Side-chain swaps in a nanobody against 6-carboxy-5,6,7,8-tetrahydropterin synthase

The target was 6-carboxy-5,6,7,8-tetrahydropterin synthase: MFEITVEATFSSGHYLRNYHGKCENPHGHNYRVLVTLQGKELDESGLLLDFKLLKQVMRPVVNYLDHQMINDLKPFDEVNPSAENLARYFYQETSKQMLEMTNGRVSVKDCVMYETDTSMARYFE

The starting nanobody, numbered sequentially along its chain, was: QLQLVESGGGLVQAGGSMRLSCAASRNIDIILMGWHRQAPGKQRELVAKILAEFTFYADSVKGRFTISRDNTKNTVYLQMNSLKVEDTAVYYCAALPFFERSLYWGQGTQVTVSS

The predicted pose of the binder on its target:
Amino acid sequence: MFEITVEATFSSGHYLRNYHGKCENPHGHNYRVLVTLQGKELDESGLLLDFKLLKQVMRPVVNYLDHQMINDLKPFDEVNPSAENLARYFYQETSKQMLEMTNGRVSVKDCVMYETDTSMARYFE
Amino acid sequence: QLQLVESGGGLVQAGGSMRLSCAASRNIDIILMGWHRQAPGKQRELVAKILAEFTFYADSVKGRFTISRDNTKNTVYLQMNSLKVEDTAVYYCAALPFFERSLYWGQGTQVTVSS
Repeated sequence: MFEITVEATFSSGHYLRNYHGKCENPHGHNYRVLVTLQGKELDESGLLLDFKLLKQVMRPVVNYLDHQMINDLKPFDEVNPSAENLARYFYQETSKQMLEMTNGRVSVKDCVMYETDTSMARYFE
Repeated sequence: QLQLVESGGGLVQAGGSMRLSCAASRNIDIILMGWHRQAPGKQRELVAKILAEFTFYADSVKGRFTISRDNTKNTVYLQMNSLKVEDTAVYYCAALPFFERSLYWGQGTQVTVSS
């Protein structure tokens, strides 16, 4: 089994509804997101997937969230944009594209969302 | 909503060439685009896919078919060379935009390769 990981960053504001603490007030983070792919077979060039291609798959999701109040964006207008929910969002969006693009040869193993340098959430299925 | 319109199909002799076009109703720059085909009595199968500069081909068409795109025209192309009778099919353009759950499909264009 092979794995590859690519990291991206974005900066956004959010708040957590019904948290009953400071996090209910709008605040910002410099997010780091890591997407890990997995698969059993390499391509003809000896790659699981080109890192540049994974970056291209991540870019639309990063651009959608970057420099936004995330609570104003679907689905976060109804779902709290916690690190956990952001990790799941990245997983689901990139997984759909990866499975379709590679006909199931390569899948997303997990997504990790760092909200701070020392606090992260991991989503996997 | 994304609309896809295929064109360029028709009748061609074996060994010949043909180019299919798929015009999209909006920008396709970062959208996974592809061509599929369905021969009579067969299931729809992948032919080629493109995302940004990255391309993928079914084994049956590698070296003969080339997928490309022109983002200024919101158009994806399939250049088909060295056509064989077994390439006869209805060819469908497909797209998977981000934040969508399912593929968008065009109406299809018939390609018939005669011996």

None of these binders was made or assayed, so every structure and outcome is a prediction.

The first step swapped phenylalanine 56 to leucine in the binder's CDR2 loop, and predicted binding was stronger. Phe56 had rested on the target's Leu53 and Met101, whereas leucine only grazed Met101 and Asn103. The binder's Phe54 shifted toward target Met101, and its Pro97 gained a backbone hydrogen bond to target Gln97, so the smaller residue may have let the loops settle differently. This variant became the parent, the design on which further swaps were made.

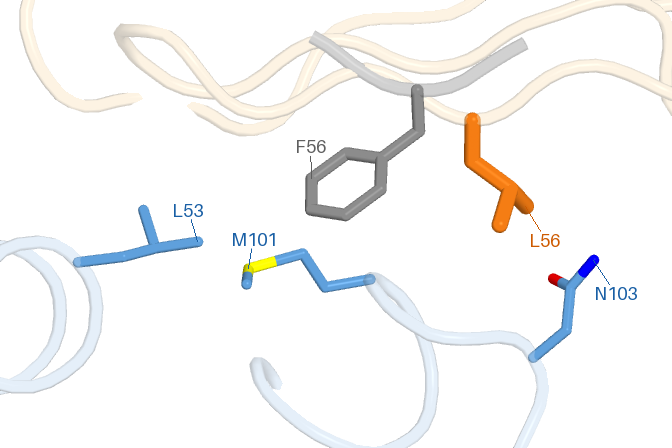
Phenylalanine 56 (gray) to leucine (orange), with the target's Leu53, Met101 and Asn103 in blue. Throughout, dashed lines are the polar contacts of just the one model drawn; the text follows the consensus of the predictions, so the two can differ.

In CDR3, leucine 96 to asparagine came together with proline 97 to leucine. The pair greatly underperformed the parent in silico. Both original residues had hydrogen-bonded through their backbones to target Gln97, and Leu96 had lain against target Gln97 and Glu100. The variant could not be placed reliably on the target, leaving no new contacts to interpret.

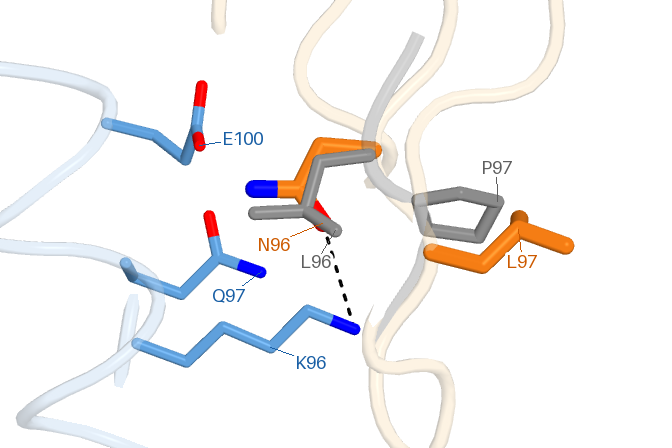
Leucine 96 to asparagine and proline 97 to leucine, near target Lys96, Gln97 and Glu100.

Swapping lysine 49 to asparagine in CDR2 made predicted binding much stronger. Lys49 had formed a salt bridge with target Glu100 and hydrogen bonds to that residue's backbone and to Asn103. Asparagine bonded to the backbones of target Glu100 and Met101 and sat against Met101. The binder's framework also joined in, with His36 bonding to target Glu100 and Leu46 meeting target Asn103. A shorter side chain may have allowed a closer fit that outweighed the lost salt bridge. This became the new parent.

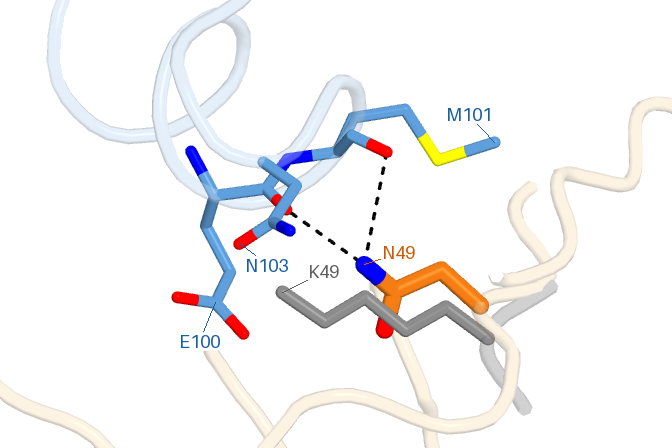
Lysine 49 to asparagine, with target Glu100, Met101 and Asn103.

With phenylalanine 54 to leucine, also in CDR2, predicted binding was much weaker. The ring had spanned the target's Asp50, Lys52 and Leu53, while leucine touched Leu53 and Met101. The binder's Asn49 also lost its bond to the target's Met101 backbone. A broad, flat side chain seemed to suit this patch, and Phe54 stayed.

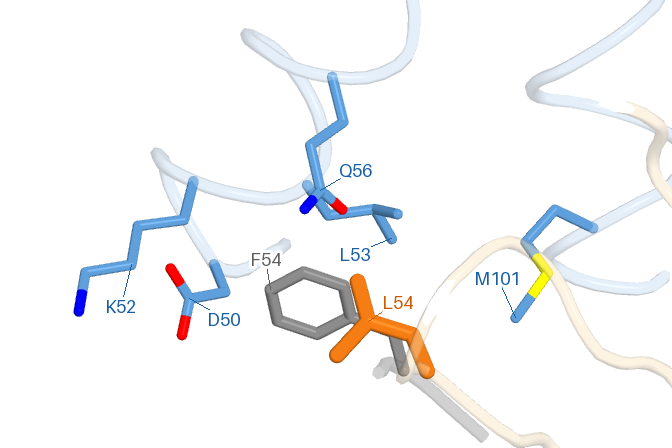
Phenylalanine 54 to leucine, with target Asp50, Lys52, Leu53 and Met101.

The next step, phenylalanine 98 to histidine in CDR3, left predicted binding about the same. Histidine kept the contacts with target Pro60 and Gln97 but lost Val57. A smaller, more polar ring was apparently tolerated here, though it was not carried forward.

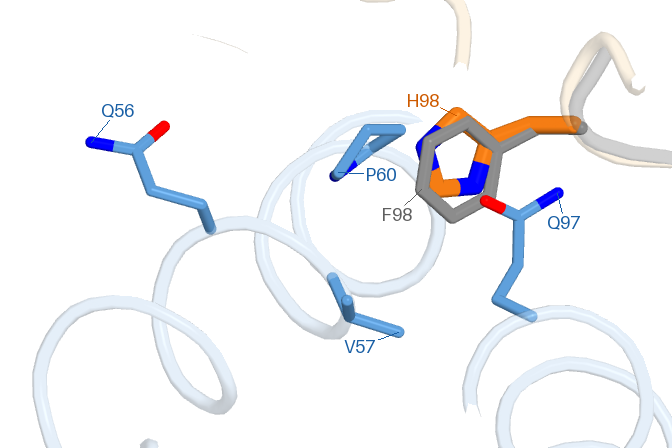
Phenylalanine 98 to histidine, beside target Val57, Pro60 and Gln97.

A variant combining phenylalanine 54 to tyrosine with phenylalanine 99 to tryptophan underperformed in silico and was set aside. Tyr54 kept the same target partners as Phe54. In CDR3, Phe99 had nestled among the target's Val61, Tyr64, Tyr89 and Glu93, with a backbone hydrogen bond to Glu93, but tryptophan merely brushed Glu93 and Lys96. The larger ring may not have fitted, although either swap could have contributed.

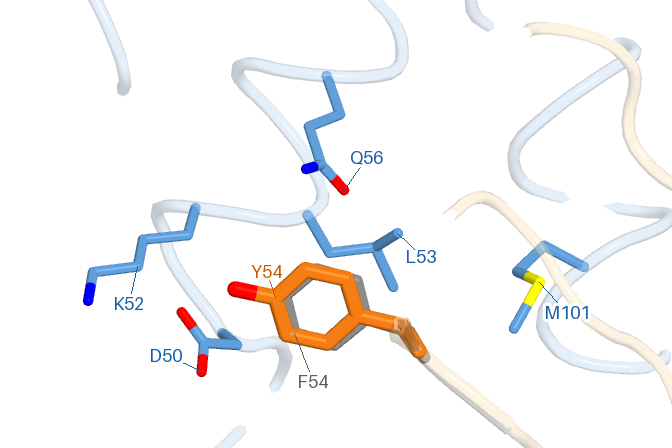
Phenylalanine 54 to tyrosine, with target Asp50, Lys52 and Leu53.

Arginine 101 to glutamine and leucine 103 to lysine, both in CDR3, together outperformed the parent in silico. Position 101 hardly reached target Lys96 before or after. Lys103 lay against target Glu100 as leucine had and added a salt bridge, while the binder's Leu32 picked up target Gln97. Lysine's hydrocarbon stem and charged tip plausibly suited the glutamate, but neither swap was tried alone. Both passed into the new parent.

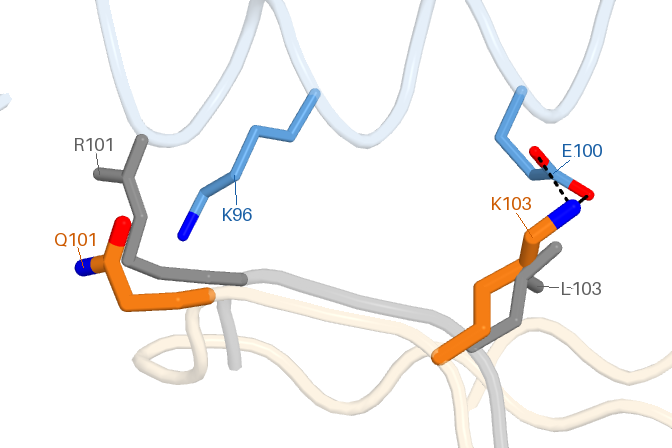
Leucine 103 to lysine and arginine 101 to glutamine, with target Lys96 and Glu100.

Changing proline 97 to valine in CDR3 gave weaker predicted binding. Both residues only skimmed target Gln97, so the contacts did not explain the result. Proline restricts the backbone and may have helped hold the loop's shape. It was retained.

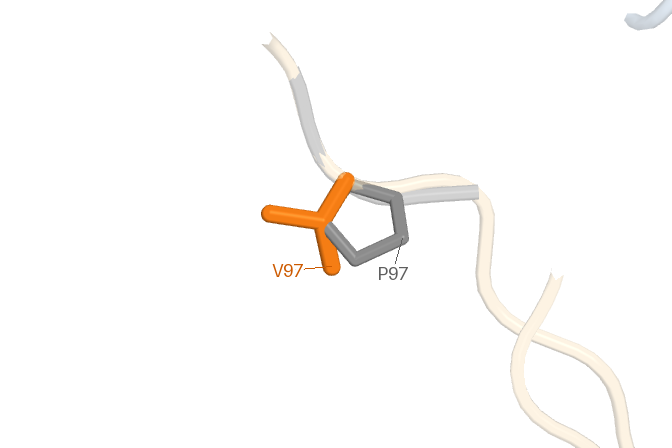
Proline 97 to valine, with no target residue close enough to be drawn.

After a swap of asparagine 49 to valine, predicted binding was essentially unchanged. Valine still leaned on target Met101, but its side chain could not hydrogen-bond to the target's Glu100 and Met101 backbones. This suggested that compact size mattered more here than those bonds. The parent kept Asn49.

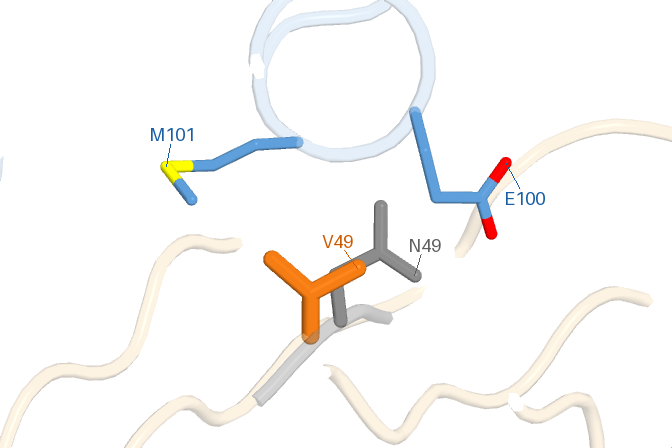
Asparagine 49 to valine, beside target Glu100 and Met101.

Phenylalanine 54 to glycine, paired with lysine 103 to arginine, underperformed in silico. Glycine gave up the ring's contacts with target Asp50, Lys52 and Leu53 and made a backbone hydrogen bond to Gln56. Arginine preserved the packing and salt bridge with target Glu100. The binder's Leu51 and Leu56 gained hydrophobic contacts, perhaps too little to replace the ring, though the two swaps were not separated. Neither was kept.

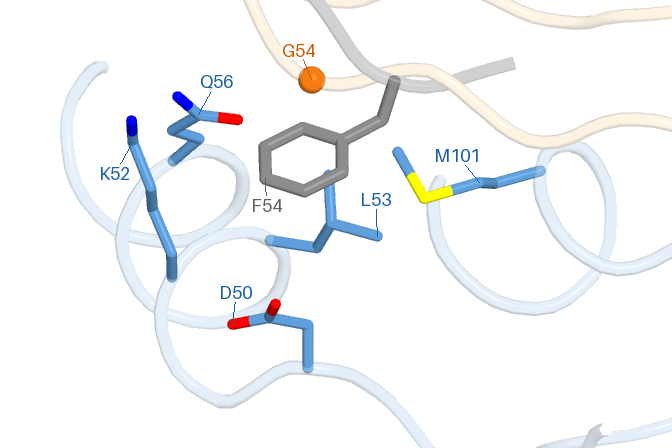
Phenylalanine 54 to glycine, with target Asp50, Lys52, Leu53 and Gln56.

Another step joined phenylalanine 54 to tyrosine with lysine 103 to arginine, and predicted binding was weaker. Tyrosine covered the same target residues as phenylalanine plus Gln56, which the binder's Ala52 no longer touched. Arginine again paired with target Glu100. Such modest contact changes offered no clear explanation, and the parent stood.

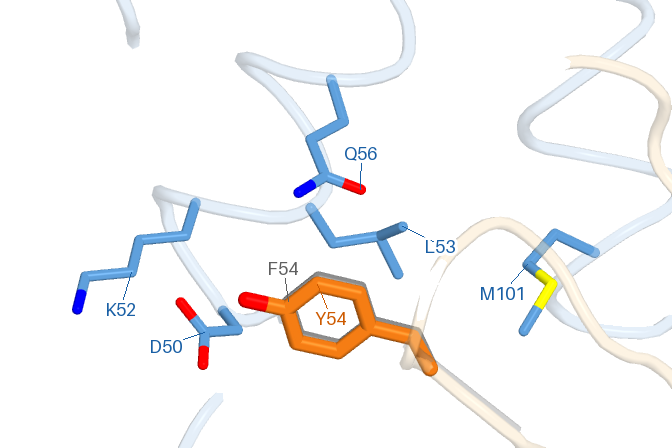
Phenylalanine 54 to tyrosine, among target Asp50, Lys52, Leu53 and Gln56.

Leucine 56 to methionine roughly matched the parent in silico and was not adopted. Leucine had been touching target Met101 and Thr102. Methionine kept only Met101, which the binder's Leu51 now also reached. Either aliphatic side chain appeared adequate.

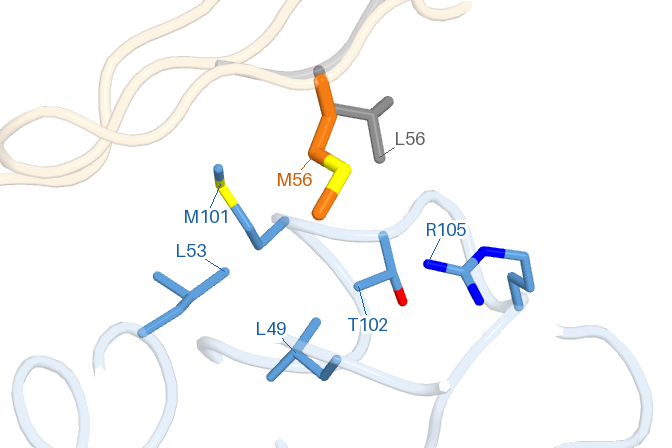
Leucine 56 to methionine, near target Leu53, Met101 and Thr102.

When asparagine 49 to lysine was combined with lysine 103 to arginine, predicted binding became much weaker. Lys49 bonded to the target's Glu100 backbone and Asn103, but no longer to the Met101 backbone. Arg103 held the salt bridge to target Glu100 without the packing, and the binder's Leu32, Leu46 and Ala52 lost their respective contacts with target Gln97, Asn103 and Gln56. The pair was dropped.

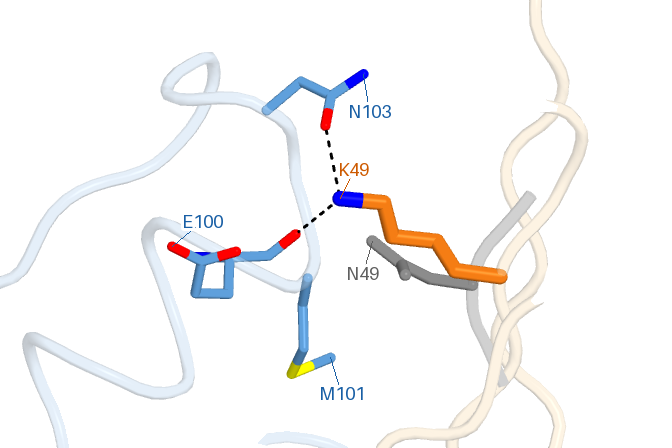
Asparagine 49 to lysine, with target Glu100, Met101 and Asn103.

On its own, asparagine 49 to lysine also underperformed the parent by a wide margin in silico, so this swap was enough for a large loss. Lysine formed a salt bridge with target Glu100, yet the bond to the Met101 backbone disappeared, as did the same contacts from the binder's Leu32, Leu46 and Ala52. Accommodating the long side chain probably disturbed the surrounding interface.

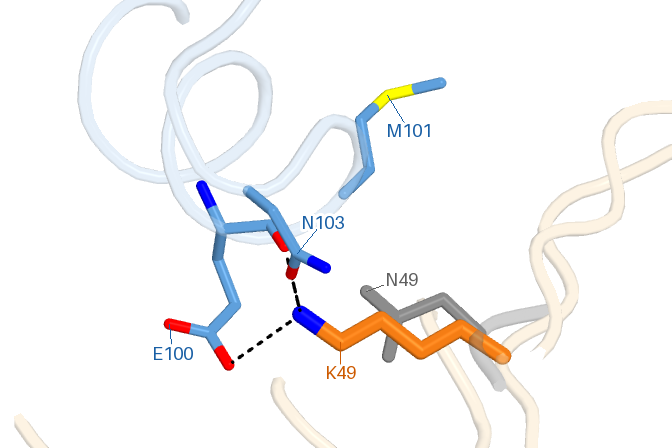
Asparagine 49 to lysine as a single swap, beside target Glu100, Met101 and Asn103.

Asparagine 49 to isoleucine gave much weaker predicted binding. Like valine, isoleucine touched target Met101 without asparagine's hydrogen bonds. Unlike valine, it also cost the contact between binder Leu46 and target Asn103. One extra carbon on a branched side chain may have been too much for the space, and Asn49 remained.

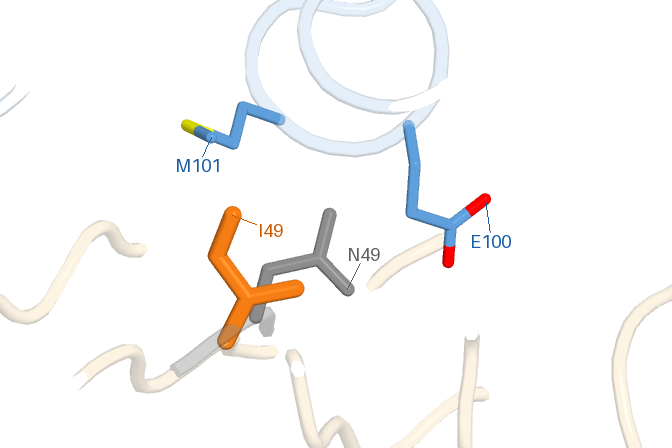
Asparagine 49 to isoleucine, with target Glu100 and Met101.

Swapping threonine 55 to tyrosine in CDR2 made little difference to predicted binding. Both residues were at the fringe of target Met101, although the binder's Leu51 gained contact with it. The added ring seemed to find little to engage, and the parent was unchanged.

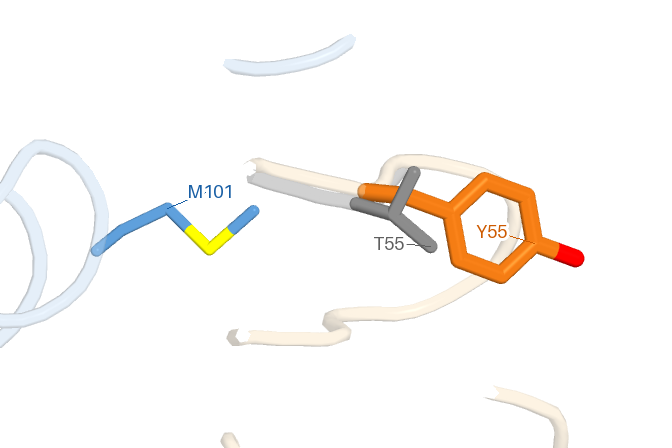
Threonine 55 to tyrosine, near target Met101.

With asparagine 49 to histidine, the design underperformed in silico. Histidine packed against target Glu100 and hydrogen-bonded to both its backbone and side chain, but lost the bond to the Met101 backbone. Binder Glu53 gained a salt bridge to target Lys52, while binder Leu32 and Ala52 parted from target Gln97 and Gln56. The ring's bulk may have outweighed the added polar contacts, and it was not kept.

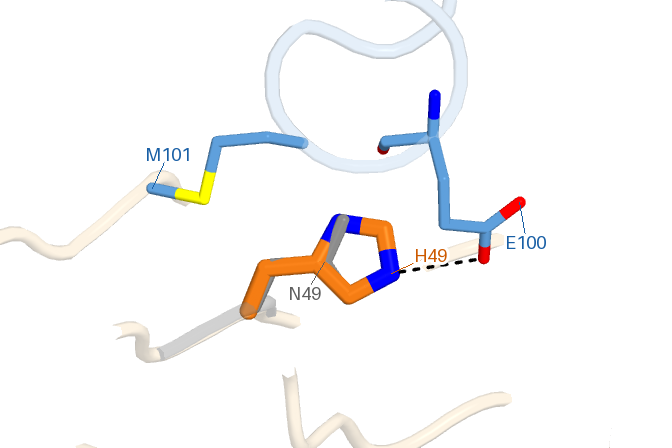
Asparagine 49 to histidine, with target Glu100 and Met101.

Phenylalanine 54 to isoleucine left predicted binding weaker than the parent's. Isoleucine held on to target Lys52 and Leu53 and took over Gln56 from the binder's Ala52, but missed target Asp50. New contacts from the binder's Leu51 and Pro97 evidently did not compensate. As with leucine, a branched chain seemed a poor substitute for the ring.

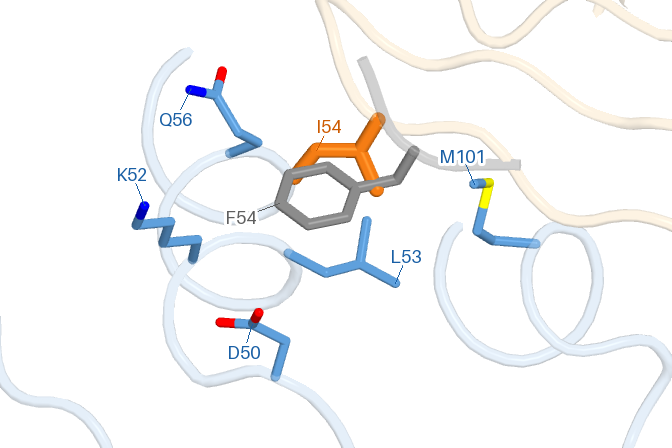
Phenylalanine 54 to isoleucine, with target Asp50, Lys52, Leu53 and Gln56.

The best design overall carried lysine 49 to asparagine, phenylalanine 56 to leucine, arginine 101 to glutamine and leucine 103 to lysine. It far outperformed the start in silico, with a confidently predicted interface. Its sequence was: QLQLVESGGGLVQAGGSMRLSCAASRNIDIILMGWHRQAPGKQRELVANILAEFTLYADSVKGRFTISRDNTKNTVYLQMNSLKVEDTAVYYCAALPFFEQSKYWGQGTQVTVSS

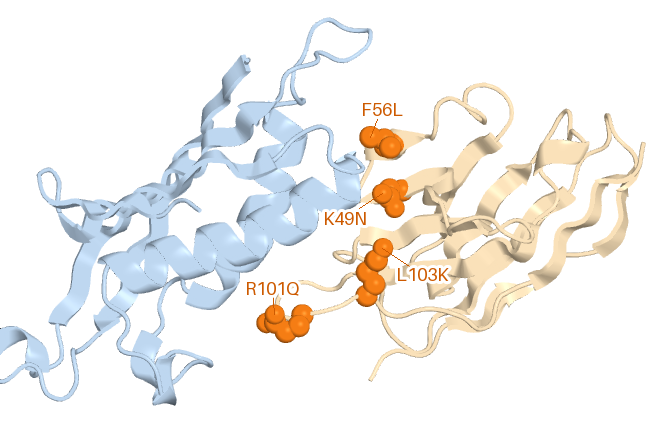
The whole final complex, with the target in pale blue, the binder in pale orange and the side chains that differ from the start as orange spheres.

Against this largely helical site, the predictions favored an interface carried by CDR2 and CDR3, supported by the binder's Leu32, His36, Leu46 and Lys62. In CDR2, they preferred a compact residue at position 49, asparagine or valine, against target Met101. Phenylalanine did best at 54, across target Asp50, Lys52 and Leu53, and leucine or methionine suited 56. In CDR3, the favored design placed Leu96 against target Lys96, Gln97 and Glu100, a ring at 98 against target Pro60, and Phe99 among target Val61, Tyr64 and Tyr89. Lysine at 103, opposite target Glu100, was favored in combination with Gln101.

The predictions argued against lysine, isoleucine or histidine at binder position 49, leucine or isoleucine at 54, and valine in place of Pro97. Tyr54, Gly54, Asn96, Leu97, Trp99 and Arg103 appeared only in paired swaps that underperformed, so the case against each was less certain. Overall, an extra salt bridge or hydrogen bond seemed to count for less than a side chain whose size let its neighbors stay in contact with the target.